# Side-chain changes in a nanobody against a Vibrio SUKH-4 family immunity protein

The target is a SUKH-4 family immunity protein from Vibrio: MSFKKRFLEALPEVPAGIDIGLGEFVTYDKSTLTVLERESSDFLHEVGMPVCASPFLNFNSYSSYEISELYELGVLTESYYPIGSNGSGDILAIDIKSNEIVYFNHDCNNERVFINSSLDKLAESLCIFQLCLTNSSMNQCSELIRKVDPSAIQVNTMWFDEIQSEMESS

The starting nanobody, numbered sequentially along its chain, is: QVQLQESGGGLVQAGGSLRLSCAGSGRKGGLSFVAWFRQAPGKEREFVSSIELSDDKTVYRDSVKGRFTIARDNAANAVYLQMNSLKPEDTAVYYCAATWDGNLLFYWGQGTQVTVSS

Backbone model:
Amino acid sequence: MSFKKRFLEALPEVPAGIDIGLGEFVTYDKSTLTVLERESSDFLHEVGMPVCASPFLNFNSYSSYEISELYELGVLTESYYPIGSNGSGDILAIDIKSNEIVYFNHDCNNERVFINSSLDKLAESLCIFQLCLTNSSMNQCSELIRKVDPSAIQVNTMWFDEIQSEMESS
Amino acid sequence: QVQLQESGGGLVQAGGSLRLSCAGSGRKGGLSFVAWFRQAPGKEREFVSSIELSDDKTVYRDSVKGRFTIARDNAANAVYLQMNSLKPEDTAVYYCAATWDGNLLFYWGQGTQVTVSS
Repeated sequence: MSFKKRFLEALPEVPAGIDIGLGEFVTYDKSTLTVLERESSDFLHEVGMPVCASPFLNFNSYSSYEISELYELGVLTESYYPIGSNGSGDILAIDIKSNEIVYFNHDCNNERVFINSSLDKLAESLCIFQLCLTNSSMNQCSELIRKVDPSAIQVNTMWFDEIQSEMESS
Repeated sequence: QVQLQESGGGLVQAGGSLRLSCAGSGRKGGLSFVAWFRQAPGKEREFVSSIELSDDKTVYRDSVKGRFTIARDNAANAVYLQMNSLKPEDTAVYYCAATWDGNLLFYWGQGTQVTVSS
């Protein structure tokens, strides 16, 4: 089953009469993707990412101009390709050399925070997390993500912190 | 515990007014999208009004437009529905449904009864 289909199936039912834009996907401009390896470039261009995803993630296709501005302003170095932001405004990015997915915590001296080992692992983890939210099964989320990407659930990673926070709220 | 609490329902004569409130608690962050639905006995639940809290964009069912107003309550993590010029046809249990910032999940309140007498 494709990532897009799996993600959409994990979303909650939207009540009749409401359109809040759940399940919209953005694809990335091929002209900006040349710095990425082929597999990541093809995924972002042909499949894309959900515009909105739990936990408070927004994926965005940045133009060449916008990417250059992020580099010029020092928000991001040229070692990273931006793919979106979180609810705090931190930029989500692909580490061009390692293919790791990270964000930089601007409230903590731009600390590099690990998300996933690769883009496909991120996509899988987004589906797992959303499904655990929808089914009220967050207590299973860490183990399910571990089977996909064990690095993603170590202490001080985004998924570790977000899963813990969600379980404490419940 | 995440909770949505409706309040403000009651009995009113036709032509009167009521204000419903939907207050969210038990989760960090604010409400991001709130909608009101209603269900009369023997009928399906129907959309009444919604507000997107990022830009205050509102939507209304045609039959309530001009009579009902939905708005955020800036003093609380809440949204209200001001219902004016009420008609017997507005009689129903009113439900609030909402999302919080960050998570793609709907939460529902338990409902509040509105009864409009002739």

Every structure and outcome here is a computed prediction, and nothing has been measured.

## Asparagine 103 to aspartate, leucine 104 to lysine

In the binder's CDR3 loop, Asn103 touches target Leu133 and hydrogen-bonds to Glu166. Binder Leu104 nestles among target Leu11, Leu22, Cys52 and Ala53, its backbone bonding to Ser54 and Gln130. Once both are changed, the binder is predicted to grip far more loosely than its parent, the best design so far.

No reliable pose emerges. An acid beside target Glu166 and a charge in a nonpolar pocket are both plausible causes.

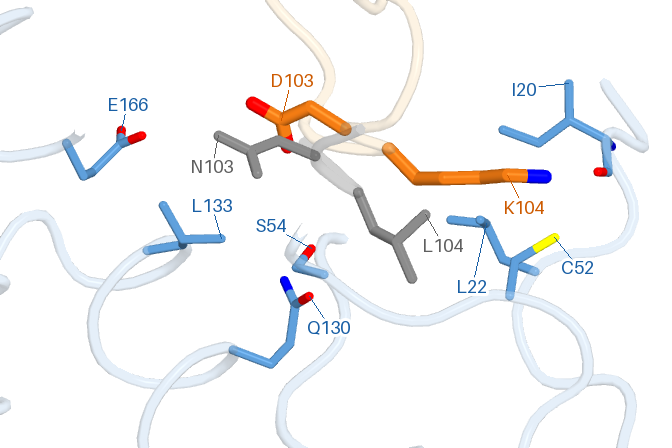
Asparagine 103 to aspartate and leucine 104 to lysine, overlaid on the parent's pose near target Leu22 and Glu166, with old side chains gray, new ones orange and target residues blue. Dashes in these pictures mark polar contacts in a single prediction; some don't hold up in repeat predictions, and the text doesn't count them.

## Threonine 99 to glutamine, tryptophan 100 to phenylalanine, asparagine 103 to arginine, leucine 105 to proline

Of these CDR3 residues, only Asn103 engages the target steadily, while Leu105 grazes target Pro12, Leu133 and Thr134. The candidate is expected to lose much affinity and is set aside.

It cannot be placed with confidence. Proline may distort the loop, but its effect is not isolated.

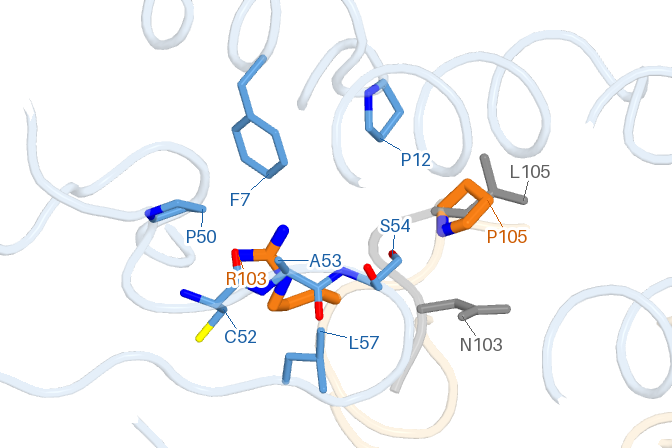
Asparagine 103 to arginine and leucine 105 to proline, overlaid on the parent's pose near target Pro12 and Ser54.

## Phenylalanine 33 to tyrosine, aspartate 101 to glutamate, glycine 102 to lysine, leucine 104 to proline

Binder Phe33, in CDR1, rests on target Ile18 and Ile20. In CDR3, Asp101 touches target Phe56, Gly102 pairs with that residue's backbone, and Leu104 fills its pocket. In the predictions, this set falls far below the parent.

Tyr33 keeps its contacts and Lys102 reaches target Phe56 and Asn58, but the backbone bonds at 102 and 104 disappear, as do Asn103's contacts. Proline lacks an amide hydrogen, which may help unseat the loop.

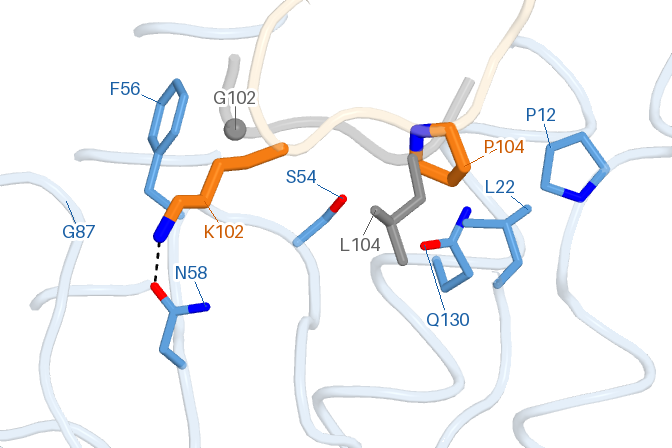
Leucine 104 to proline and glycine 102 to lysine, with target Leu22, Phe56 and Asn58.

## Aspartate 101 to glutamine

Binder Asp101 lies against target Phe56. With glutamine there, the binder is predicted to hold more tightly, and this candidate becomes the parent.

Gln101 touches the same residue, so the contacts do not explain the gain. A neutral amide may suit the aromatic ring better than a carboxylate.

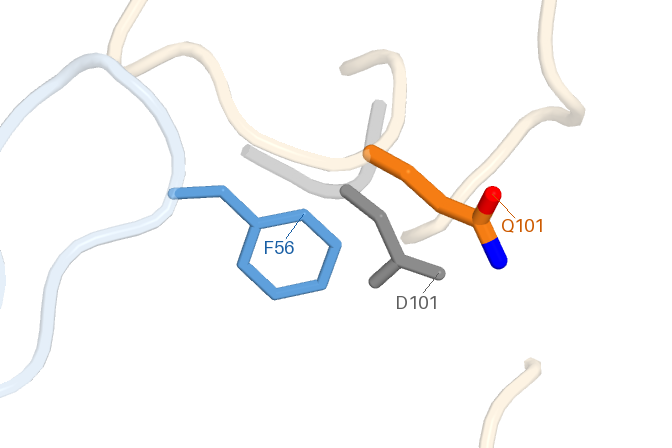
Aspartate 101 to glutamine beside target Phe56.

## Glutamate 52 to phenylalanine, asparagine 103 to arginine

Binder Glu52, in CDR2, has no stable contact, while Asn103 meets target Leu133 and Glu166. The candidate gains predicted affinity, and both changes carry forward.

Phe52 settles on target Ile20. Arg103 lies along target Pro55, Leu133 and Glu166, forming salt bridges with Glu162 and Glu166. Either the added nonpolar contact or the charge pairing could contribute.

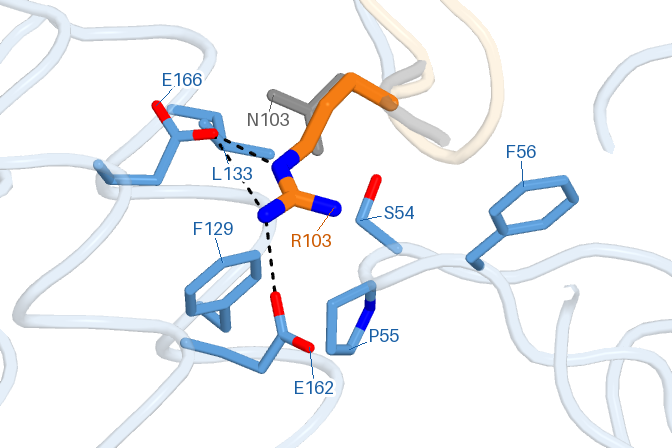
Asparagine 103 to arginine, with target Pro55, Leu133, Glu162 and Glu166.

## Threonine 99 to methionine, tryptophan 100 to phenylalanine, glutamine 101 to alanine, phenylalanine 106 to tryptophan

In CDR3, Thr99 brushes target Ile20, Trp100 has no steady partner, Gln101 touches target Phe56, and Phe106 covers target Val14, Pro15, Ile18 and Ile20. This set is computed to roughly match the parent, which is retained.

Met99 reaches target Ile20, and Ala101 still meets Phe56. Trp106 trades target Val14 for Pro12 and bonds to the backbone of Glu13, while binder Leu105 leaves target Leu133. Gains and losses may cancel.

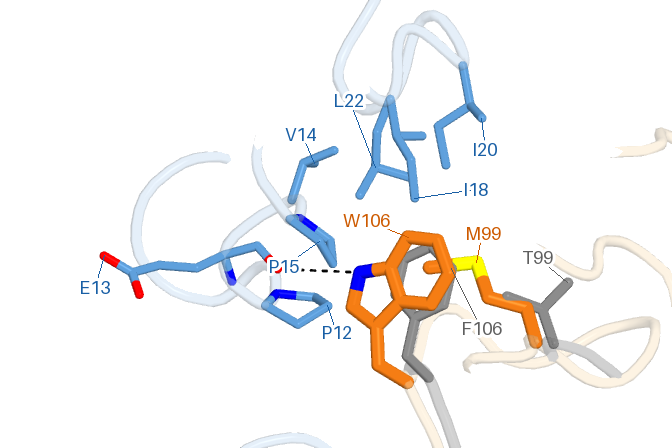
Phenylalanine 106 to tryptophan and threonine 99 to methionine, with target Glu13, Pro15 and Ile20.

## Phenylalanine 52 to methionine, leucine 104 to phenylalanine

Binder Phe52 touches target Ile20, and Leu104 sits against target Leu11, Leu22 and Ala53. After these changes the modelled grip is looser, so the parent stays.

Both replacements preserve those contacts, and Phe104 adds target Cys52, but binder Leu105 loses target Leu133. The ring may fit the pocket awkwardly, or methionine may cover Ile20 less well.

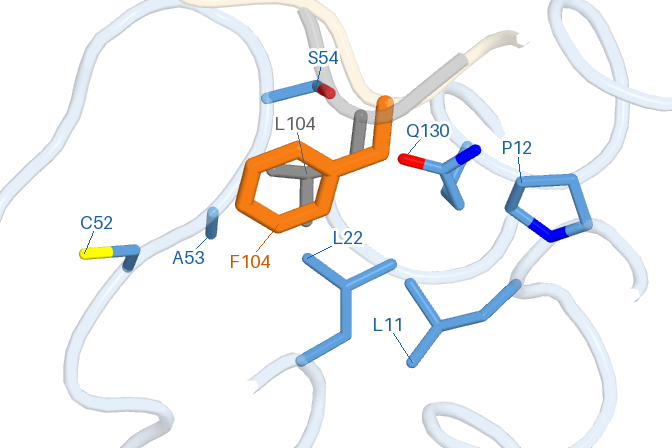
Leucine 104 to phenylalanine among target Leu11, Leu22, Cys52 and Ala53.

## Phenylalanine 106 to tyrosine

Binder Phe106 lies on the nonpolar target patch of Val14, Pro15, Ile18 and Ile20. The tyrosine candidate is predicted to lose a great deal of affinity and is dropped.

Tyr106 gains target Pro12 but gives up Val14 and Ile18. Its hydroxyl is probably costly to bury without a partner, whereas tryptophan's polar group finds a backbone bond.

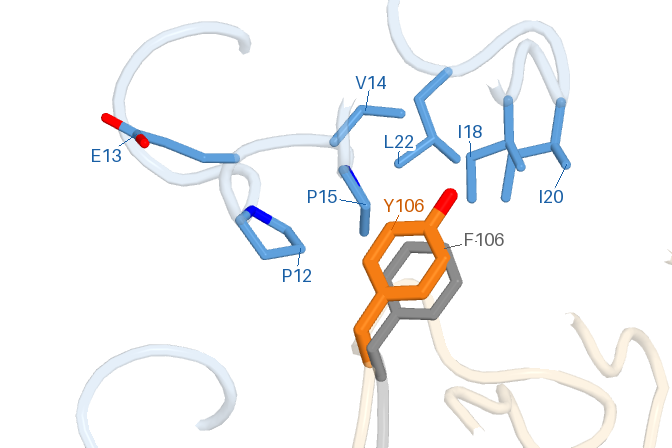
Phenylalanine 106 to tyrosine, with target Pro12, Val14, Pro15 and Ile18.

## Glutamine 101 to tryptophan

Binder Gln101 rests against target Phe56. By prediction, the change underperforms the parent and is not kept.

Trp101 still touches Phe56, but binder Arg103 no longer presses against target Glu166. The bulky ring may disturb the neighboring loop residues.

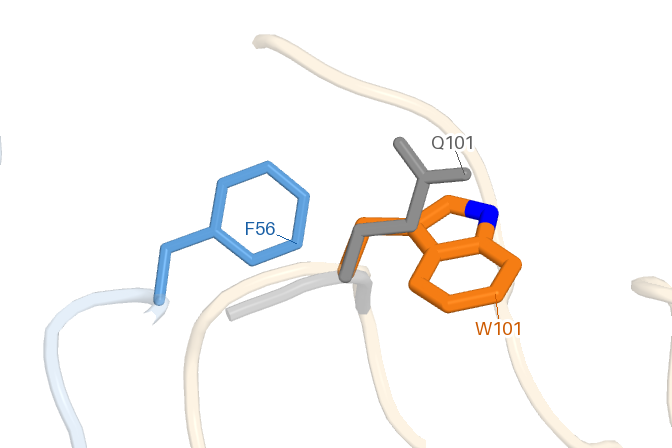
Glutamine 101 to tryptophan beside target Phe56.

## Glycine 102 to valine, leucine 105 to tryptophan

Binder Gly102 bonds backbone to backbone with target Phe56, and Leu105 leans on target Leu133. Once both are enlarged, the binder is expected to grip far more weakly than the parent.

The pose is too uncertain to assign contacts. Crowding at either position is a possible cause.

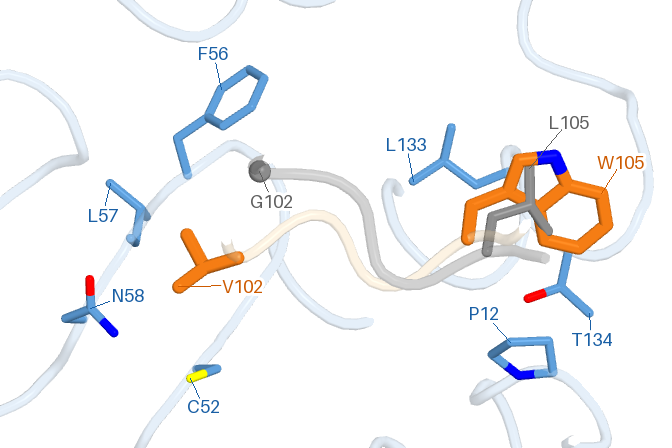
Glycine 102 to valine and leucine 105 to tryptophan, with target Phe56 and Leu133.

## Glycine 26 to threonine, arginine 27 to threonine, phenylalanine 52 to methionine, arginine 103 to glutamine

In CDR1, Gly26 skims target Ser169 and Arg27 pairs with target Glu166. Binder Phe52 touches target Ile20, and Arg103 bridges target Glu162 and Glu166. Predicted affinity stays about level, and the parent remains.

Gln103 hydrogen-bonds to target Ser54 and Glu166, and binder Lys28 forms a salt bridge with Glu162. These may offset the lost arginine bridges and Phe106's departure from target Ile18 and Ile20.

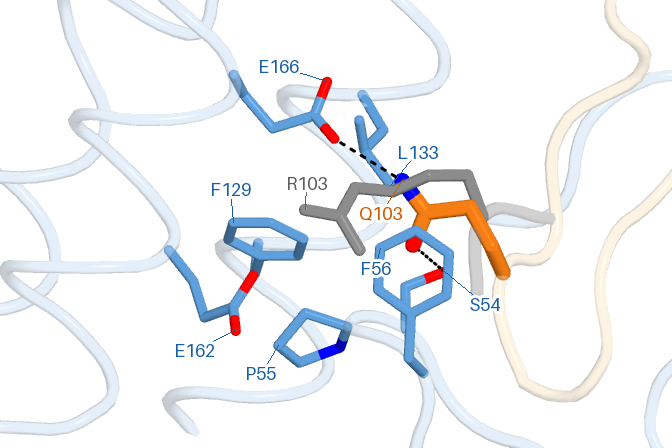
Arginine 103 to glutamine, with target Ser54, Glu162 and Glu166.

## Phenylalanine 52 to tryptophan, glycine 102 to phenylalanine

Binder Phe52 meets target Ile20, and Gly102 bonds to the backbone of target Phe56. The pair's computed standing is far below the parent's.

Both interactions survive, and Phe102 adds contact with target Phe56 and Gly87. However, binder Gln101 leaves Phe56, and Arg103 loses target Pro55 and Glu162. A side chain at 102 may displace its neighbors, though Trp52 could also contribute.

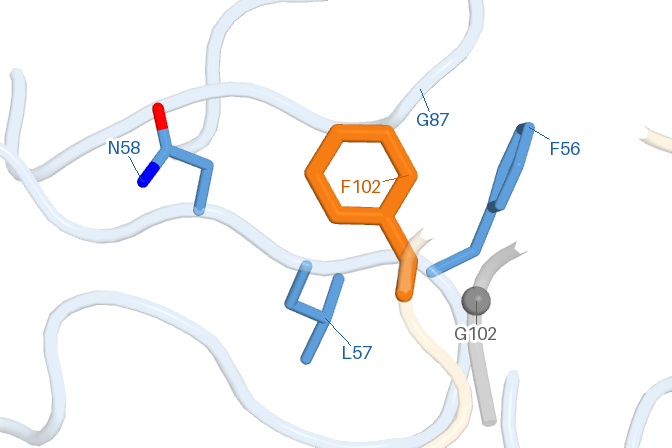
Glycine 102 to phenylalanine, with target Phe56 and Gly87.

## Lysine 28 to glycine, valine 34 to alanine, threonine 99 to methionine, leucine 104 to isoleucine

Binder Lys28 and Val34, in CDR1, make no lasting contact. Thr99 grazes target Ile20, and Leu104 occupies the pocket. With these changes the binder is predicted to grip more tightly, and all are carried forward.

Ile104 keeps the pocket contacts and backbone bonds and adds target Pro12, which binder Phe106 now also reaches. Met99 still only grazes Ile20. Isoleucine's branching may fit better, but indirect effects of the other changes cannot be excluded.

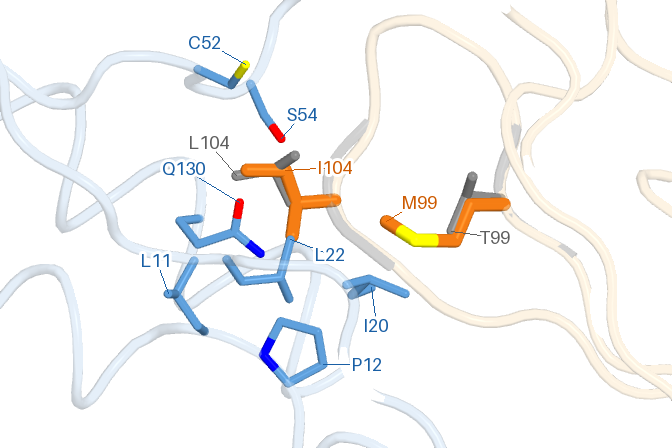
Leucine 104 to isoleucine and threonine 99 to methionine, with target Pro12, Ile20 and Leu22.

## Glycine 102 to valine, arginine 103 to valine, isoleucine 104 to asparagine, leucine 105 to isoleucine

This binder stretch supplies the bond to target Phe56, the glutamate bridges and the pocket anchor, with Leu105 only lightly engaged. The candidate is expected to lose affinity sharply and is discarded.

The backbone bonds persist, but Val103 forms no salt bridges and Asn104 lies against only target Leu22. Backbone pairing alone seems insufficient.

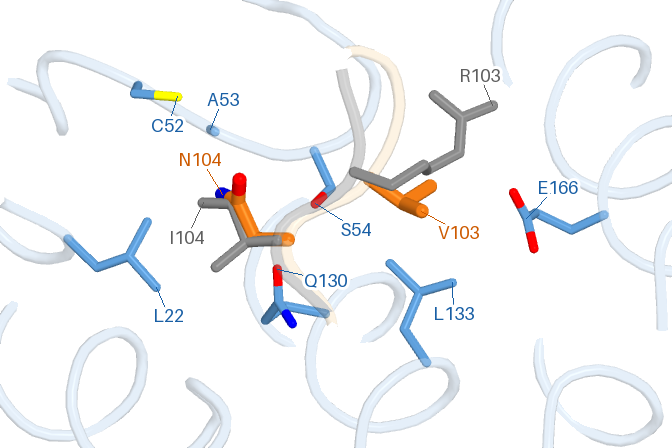
Isoleucine 104 to asparagine and arginine 103 to valine, with target Leu22, Leu133 and Glu166.

## Glutamine 101 to proline, isoleucine 104 to leucine

Binder Gln101 touches target Phe56, and Ile104 contacts target Leu11, Pro12, Leu22 and Ala53. This set is predicted to underperform the parent.

Pro101 keeps its partner. Leu104 gains target Cys52 but loses Pro12 and Leu22, and binder Phe106 also leaves Pro12. This fits a preference for isoleucine, although proline may instead strain the loop.

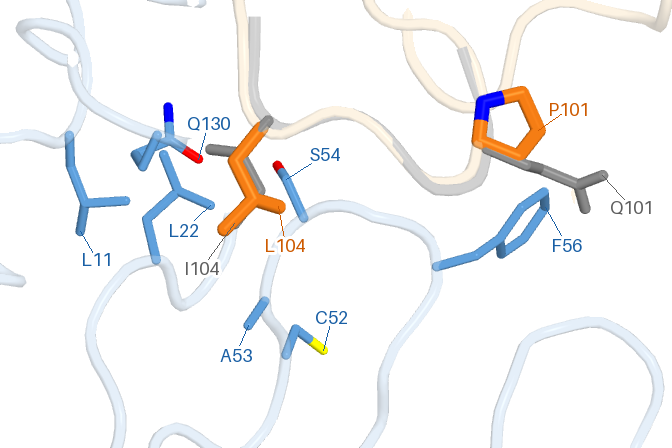
Isoleucine 104 to leucine and glutamine 101 to proline, with target Leu11, Leu22 and Phe56.

## The combined changes

The best design carries lysine 28 to glycine, valine 34 to alanine, glutamate 52 to phenylalanine, threonine 99 to methionine, aspartate 101 to glutamine, asparagine 103 to arginine and leucine 104 to isoleucine. It is predicted to bind far better than the starting nanobody, through a confidently modelled interface.

Its sequence is: QVQLQESGGGLVQAGGSLRLSCAGSGRGGGLSFAAWFRQAPGKEREFVSSIFLSDDKTVYRDSVKGRFTIARDNAANAVYLQMNSLKPEDTAVYYCAAMWQGRILFYWGQGTQVTVSS

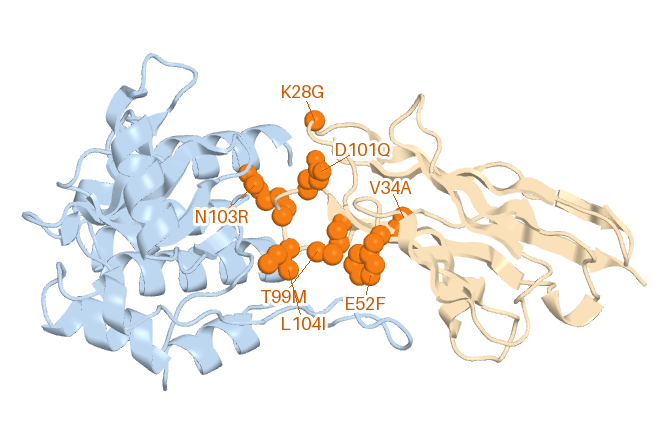
The final complex, with the target pale blue, the binder pale orange and side chains that differ from the start as orange spheres.

The predictions favor a CDR3 that hydrogen-bonds through its backbone to target Phe56, Ser54 and Gln130. Along this loop they favor glutamine at 101, glycine at 102 and a branched aliphatic residue at 104, probably best isoleucine. Arginine at 103 complements target Glu162 and Glu166, although glutamine appears tolerable alongside other changes.

They also favor aromatic cover for the target's nonpolar loop from Pro12 to Ile20, supplied by binder Phe33, Phe52 and Phe106 with framework Phe37, Phe47 and Trp108.

Single changes argue against tyrosine at 106 and against aspartate or tryptophan at 101. Combined changes argue, less certainly, against any side chain at 102, a charged, polar, aromatic or proline residue at 104, and proline or tryptophan at 105.